Computed single and combined mutations in a nanobody against an immunity protein

The target was Immunity protein 50 of a polymorphic toxin system from Pseudomonas.

Target sequence: MSNLNSYPDASELFEFFCTEPSFFDGEKGHFAYEISVGSEGVLIFSFSVVEGWVQTVLKFKDNVVTKFLSEGISEVWISTGTDNALCARGGFNGSTVALRLRVYPDLCIDWSILED

Starting nanobody, with both chains numbered sequentially as shown: QVQLVETGGGLVQTGGSLRLSCKASGRTSDIGVVGWFRQAPGKERDFVAKISWSDGITTYADSVKGRFTISRDNASNMVYLLMNNLKPEDTAVYYCAADRVPSSYFNSPEDYDYWGQGTQVTVSS

Predicted complex (target, then binder):
Amino acid sequence: MSNLNSYPDASELFEFFCTEPSFFDGEKGHFAYEISVGSEGVLIFSFSVVEGWVQTVLKFKDNVVTKFLSEGISEVWISTGTDNALCARGGFNGSTVALRLRVYPDLCIDWSILED
Amino acid sequence: QVQLVETGGGLVQTGGSLRLSCKASGRTSDIGVVGWFRQAPGKERDFVAKISWSDGITTYADSVKGRFTISRDNASNMVYLLMNNLKPEDTAVYYCAADRVPSSYFNSPEDYDYWGQGTQVTVSS
């Protein structure tokens, strides 16, 4: 288990998610963001700076549609261009884990684990 | 790598009280919220109560509000569920569950990554 080497600051995350964190714990470096998706859905994005994990949870009408957590994340960044995306990357045991998360104009959650 | 162990279950008469305990061990830095769920025979696992680890904010299912009290002792890594005025419909296996961060949206079993083995509570007529 290792901390994040790099991650966006609070203003960058506010710009990306258009909201303040729904939860923050300074000792653990835990952050959570709750983003409405349509009228009935919510994305819960959370991570730990100290513990190096990232999680996405998508719920619709109180039901979990997808839930994925990865430990071993070393970097989180916001990729700018045609579409802004939050990206995360990590590796362990000969594999690379990656997240690409777009919330605008439409939600896309793209997790992958590929052998190196 | 969080272990949760429930104790305190048993047989009690209608109107009685029990206190359940949940001991957390292992990687306890992963605990941001602890919840209690219960499962009656032939039914799904239902939300009972939860407590935020850092700030102590509690949430209760409507069916137990006013009768059950959830509390925590961070120094001992313990969470308690005090159950008063028990009714036969409270009969179930009670499970302690935990997750890394609290959310007002985390009221379903699928929201929680860590689980105990369960403890049986039986309320007789």

The structures and the binding outcomes below were all computed; they reflect how good each interface was predicted to be, and no experiment stands behind them.

1. The first variant combined S29L in CDR1 with F106H and Y112H in CDR3. The predicted effect on target engagement was a large reduction relative to the current lead, here the starting design. In that lead, the backbone of binder S29 hydrogen-bonded to target K28 and the residue also hydrogen-bonded to target E51. F106 packed against target I44, while Y112 only grazed target K67. The model found no reliable placement for the variant, so its new contacts could not be read. Leucine cannot hydrogen-bond through its side chain, which may have cost the E51 contact, but the three mutations were not separated. The starting design remained the lead.

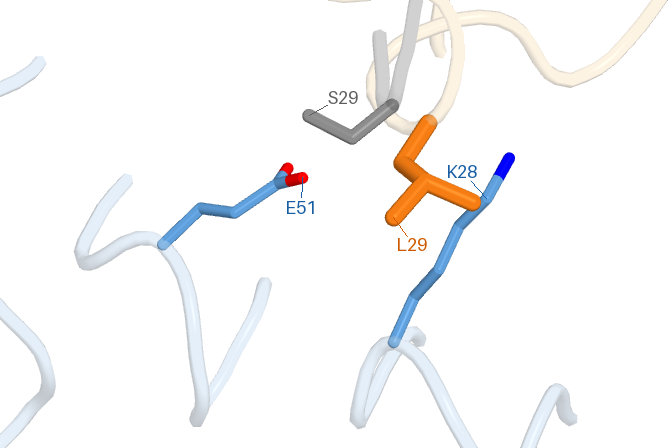
Close-up of S29L laid onto the starting design's pose, with the old side chain in gray, the new one in orange and target residues K28 and E51 in blue. Only one of the repeated predictions is pictured each time, with dashes for its possible hydrogen bonds; the text goes by what most predictions agree on, which may be fewer bonds.

2. The next variant carried S29Q alone, in CDR1. Per the model, S29Q probably impaired recognition of the target. The backbone hydrogen bond from position 29 to target K28 survived, but the one to target E51 was lost. Contacts elsewhere also disappeared: the I31 backbone hydrogen bond to K28, the packing of V101 on target F23, and the hydrogen bond from S108 to the backbone of target D62. Glutamine is polar, like serine, but longer, and the extra size may have suited this site poorly. The lead was unchanged.

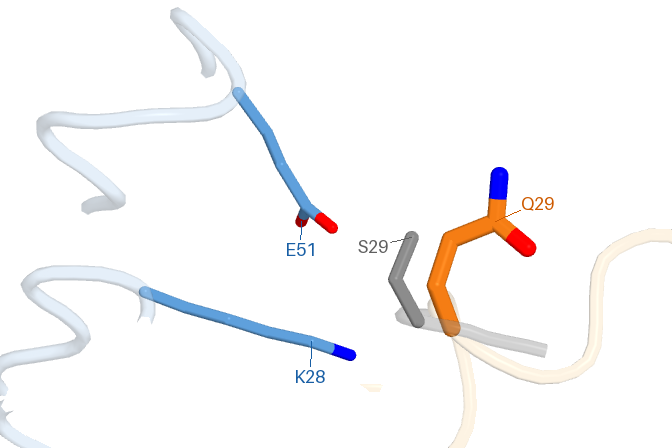
Close-up of S29Q beside target residues K28 and E51.

3. Y112G removed a whole side chain near the end of CDR3. Of the two, the current lead and the Y112G variant, the better predicted binder of the target was the current lead, by a large margin. Y112 had made only slight contact with target K67, and the glycine variant had no dependable pose from which to read a replacement. The direct contacts therefore did not explain so large a loss. The starting design was kept.

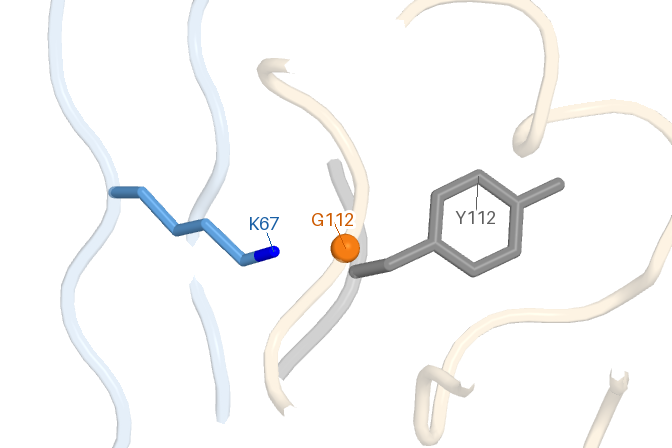
Close-up of Y112G beside target residue K67.

4. Y105L replaced an aromatic residue in the middle of CDR3 with an aliphatic one. The Y105L variant showed much poorer predicted binding. In the lead, Y105 packed on target E34 and V42, and its backbone hydrogen-bonded to target K59. No trustworthy pose emerged for the variant, so the fate of these contacts was unknown. Leucine is hydrophobic but lacks tyrosine's aromatic ring and hydroxyl, a difference that may have mattered here. The lead stayed as it was.

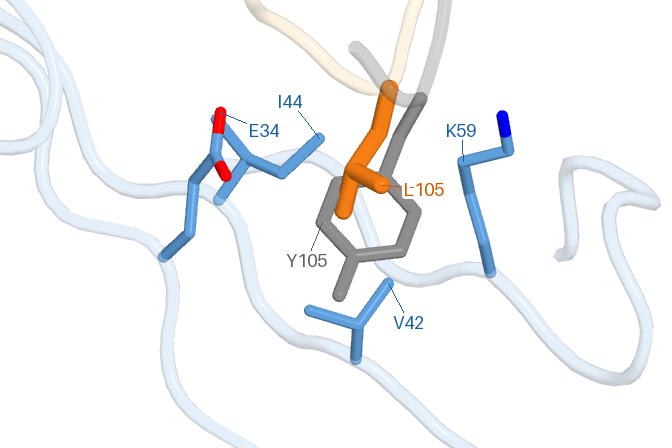
Close-up of Y105L beside target residues E34, V42, I44 and K59.

5. Three CDR3 mutations were then combined: D99E, N107Y and D113G. Following them, predicted binding to the target was strongly reduced. Both D99 and D113 had formed salt bridges with target K67, whereas N107 had made only marginal contact with target K59. The variant's placement was too uncertain to show what replaced them. D99E kept the negative charge and D113G removed one, so the loss of charge at 113 may have contributed; the combination could not assign the blame. The starting design was still the lead.

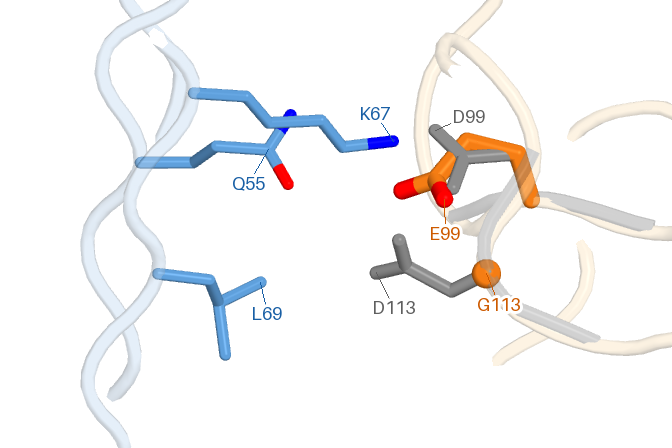
Close-up of D99E and D113G laid onto the earlier design's pose, with target residues Q55, K67 and L69.

6. R100T, Y105R and D111L, all in CDR3, were tested together. The predicted effect on target engagement was again a large reduction relative to the current lead. R100 had packed on target W53 and L69, formed a salt bridge with target E71 and made a backbone hydrogen bond to target H30. D111 had packed on and salt-bridged target K59, with a backbone hydrogen bond to K67, and Y105 had covered E34 and V42. The model could not place the variant with confidence. Threonine and leucine are uncharged, so the salt bridges to E71 and K59 could not have been maintained by these residues, a plausible part of the loss. No single mutation could be held responsible, and the lead did not change.

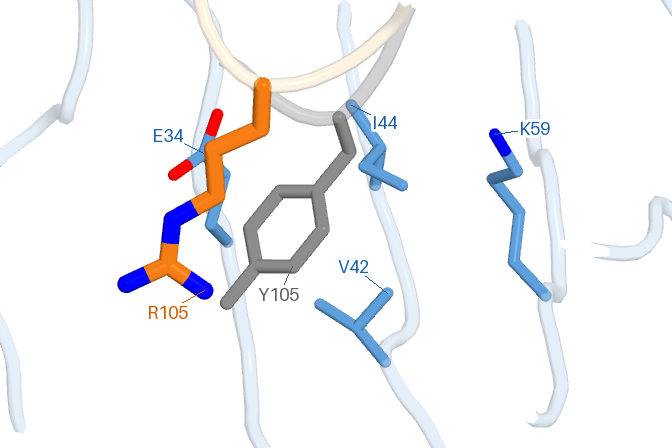
Close-up of Y105R laid onto the earlier design's pose, with target residues E34, V42, I44 and K59.

7. This variant joined R27M in CDR1 to S103H and Y105I in CDR3. Per the model, the combination probably impaired recognition of the target severely. R27 had packed on target M1 and paired with the acidic E71, S103 had hydrogen-bonded to target E34, and Y105 had packed on E34 and V42. No firm pose was obtained for the new side chains. Methionine carries no charge to pair with E71, which may have been one cost among several; the mutations were not tested apart. The starting design was retained.

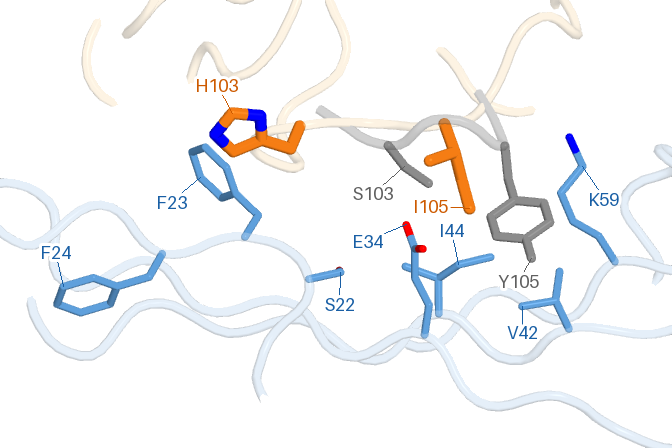
Close-up of S103H and Y105I laid onto the earlier design's pose, with target residues S22, F23, F24, E34, V42, I44 and K59.

8. D30S in CDR1 was combined with S108T and D113S in CDR3. Of the two, the current lead and this variant, the better predicted binder of the target was the variant. D30 had placed a negative charge near target E51 and E71; S30 instead hydrogen-bonded to E51. At 113, a salt bridge with target K67 gave way to a hydrogen bond. T108 made only light contact with target K59 and D62, where S108 had hydrogen-bonded to the D62 backbone. Relief of the charge repulsion around position 30 may have helped, though the gain belonged to the three mutations together. This variant became the current lead, carrying S30, T108 and S113 forward.

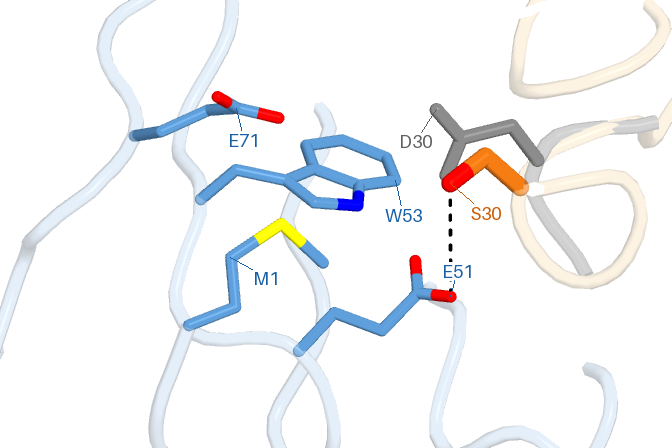
Close-up of D30S beside target residues M1, E51, W53 and E71.

9. S113D restored the original aspartate in the new lead, leaving S30 and T108 in place. The S113D variant showed poorer predicted binding. D113 regained its salt bridge with target K67, and the E110 backbone gained a hydrogen bond to K67. In exchange, D99 lost its salt bridge with K67, R100 lost its salt bridge with E71, and F106 no longer packed on target V57. Two nearby acids may have competed for the same lysine. The comparison isolated position 113 and favored serine there in this background. S113 was kept in the lead.

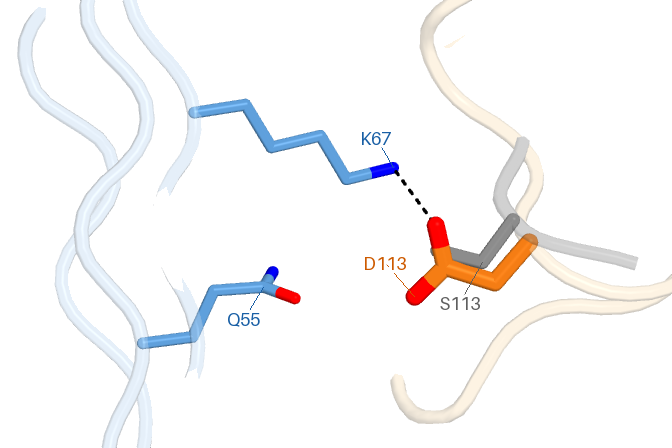
Close-up of S113D beside target residues Q55 and K67.

10. S29N, Y105A and Y112W were introduced together. Following them, predicted binding to the target was greatly reduced. N29 only brushed target K28, H30 and E51, without the hydrogen bonds made by S29. A105 kept the backbone hydrogen bond to K59 but no longer packed on E34 and V42, while W112, like Y112, lay lightly against K67. S104 gained backbone and side-chain hydrogen bonds to E34, which evidently did not compensate. Alanine's small side chain probably left the surface around V42 less covered, but the separate contributions remained unknown. The lead was unchanged.

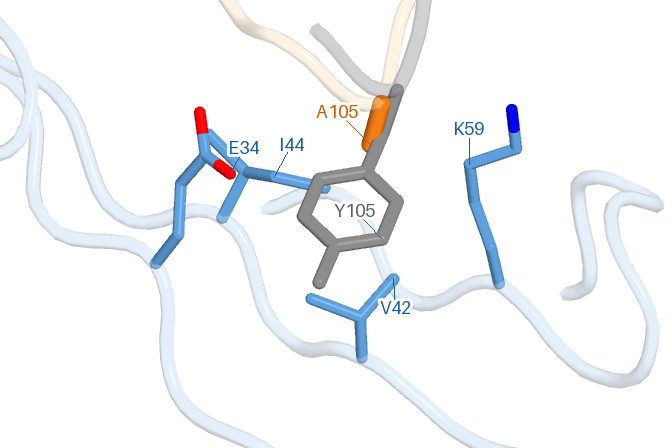
Close-up of Y105A beside target residues E34, V42, I44 and K59.

11. Y105L was tried again, now alone in the improved lead. The predicted effect on target engagement was a large reduction relative to the current lead. This time the pose was readable: L105 still packed on E34 and V42, added I44, and preserved the backbone hydrogen bond to K59. The only listed loss was F106 packing on V57. Contact counts by themselves thus did not account for the result; the missing aromatic ring and hydroxyl were a possible reason. Y105 was retained.

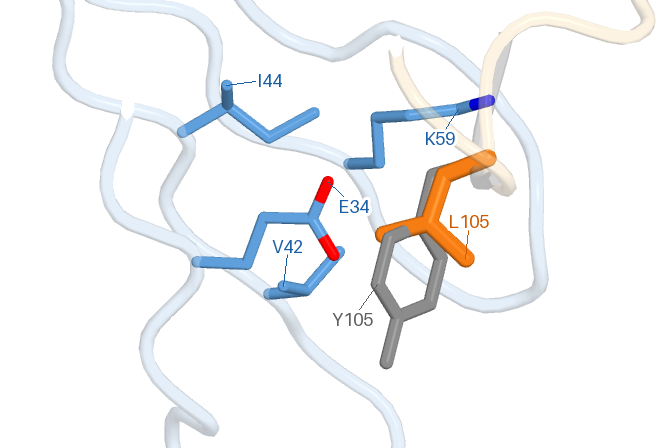
Close-up of Y105L in the later lead, beside target residues E34, V42, I44 and K59.

12. F106L shortened the neighboring CDR3 aromatic. Per the model, F106L probably impaired recognition of the target. F106 had packed on target I44 and V57, but L106 held no lasting contact with the target. Y105 gained packing on I44, while S29 lost its hydrogen bond to E51. Leucine's smaller, non-aromatic side chain may have been unable to fill the space phenylalanine had occupied. The lead kept F106.

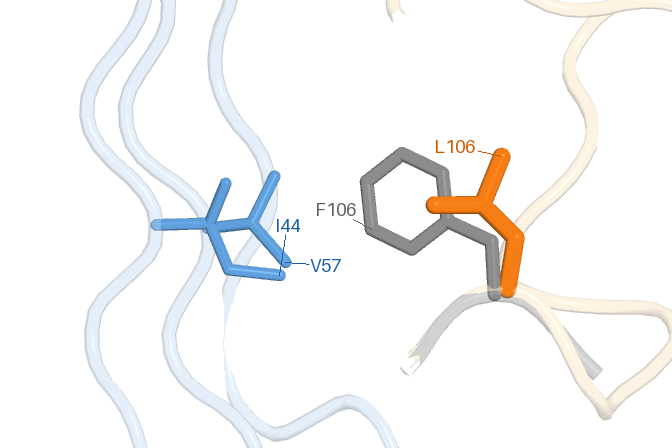
Close-up of F106L beside target residues I44 and V57.

13. S54G changed a CDR2 residue at the edge of the interface. Of the two, the current lead and the S54G variant, the better predicted binder of the target was the current lead. Both serine and glycine touched target F23 and D25 only lightly, and the S104 backbone even gained a hydrogen bond to E34. These contacts did not explain the decline. S54 stayed in the lead.

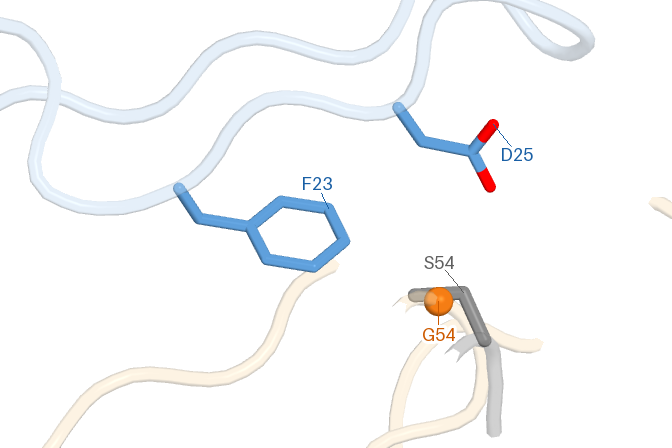
Close-up of S54G beside target residues F23 and D25.

14. D99E lengthened an acidic CDR3 side chain by one carbon. The D99E variant showed better predicted binding. E99 kept the salt bridge with target K67 and added a hydrogen bond to target Q55. The E110 backbone also gained a hydrogen bond to K67, although F106 lost its packing on V57. The longer side chain probably allowed the same charge to serve two target residues. E99 joined S30, T108 and S113 in the new current lead.

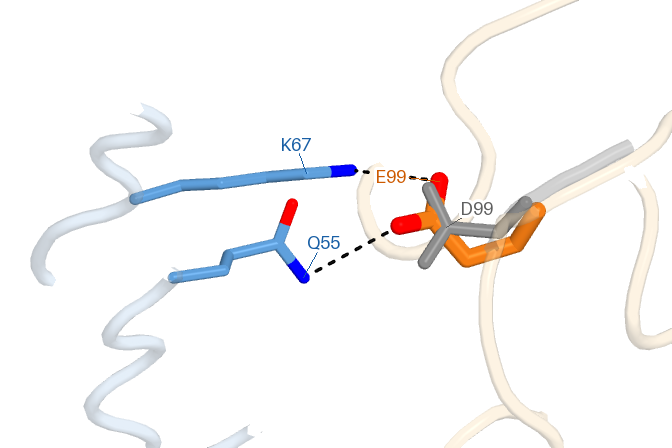
Close-up of D99E beside target residues Q55 and K67.

15. Y105E placed an acid at the central CDR3 position. Following Y105E, predicted binding to the target was reduced. E105 packed on V42 and I44 and kept the backbone hydrogen bond to K59, but its negative charge lay near target E34 and D62. Repulsion between like charges was a likely contributor. The variant was not carried forward.

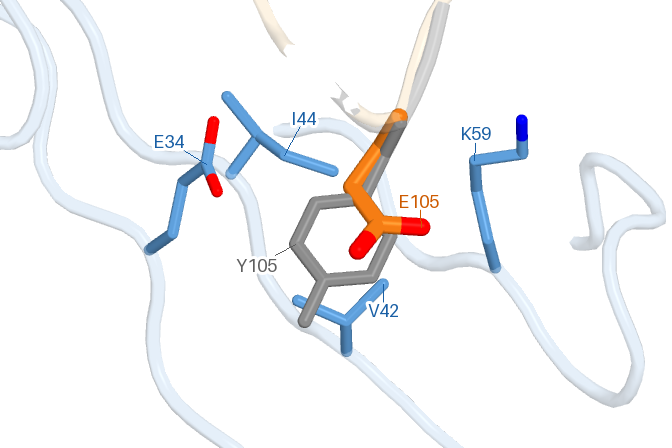
Close-up of Y105E beside target residues E34, V42, I44 and K59.

The best design overall was therefore the lead from paragraph 14, which differed from the starting nanobody by D30S, D99E, S108T and D113S and was predicted to be far better than it.

Final nanobody: QVQLVETGGGLVQTGGSLRLSCKASGRTSSIGVVGWFRQAPGKERDFVAKISWSDGITTYADSVKGRFTISRDNASNMVYLLMNNLKPEDTAVYYCAAERVPSSYFNTPEDYSYWGQGTQVTVSS

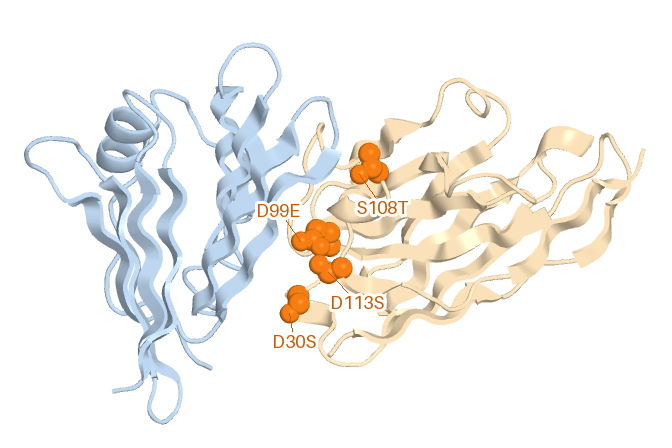
The whole final complex, with the target in pale blue, the binder in pale orange and the side chains that differ from the start as orange spheres.

Taken together, the predictions favored a binder that matched a mixed surface of acidic, basic and hydrophobic target residues, mostly through CDR3 with support from CDR1. Position 105 called most clearly for tyrosine: leucine failed alone in two backgrounds and glutamate failed alone, while arginine, isoleucine and alanine appeared only in losing combinations. Phenylalanine was favored at 106, against I44, over leucine. Position 112 favored tyrosine over glycine, for reasons its slight contacts did not reveal.

Around K67, the predictions favored glutamate at 99 with serine at 113; a second acid at 113 was worse once S30 and T108 were present. At 29, a small serine reaching both K28 and E51 was preferred to glutamine. Serine at 30 avoided a negative charge near E51 and E71, but its benefit was never separated from that of T108. Serine at 54 was preferred to glycine, without a clear contact-based reason.

In the final model, R27 and R100 paired with E71, D111 paired with K59, and S103 hydrogen-bonded to E34. Keeping these residues was the cautious choice, although their replacements were tested only in combinations. The features to avoid were added negative charge near E34, E51, D62 or E71, and loss of the aromatic side chains at 105 and 106.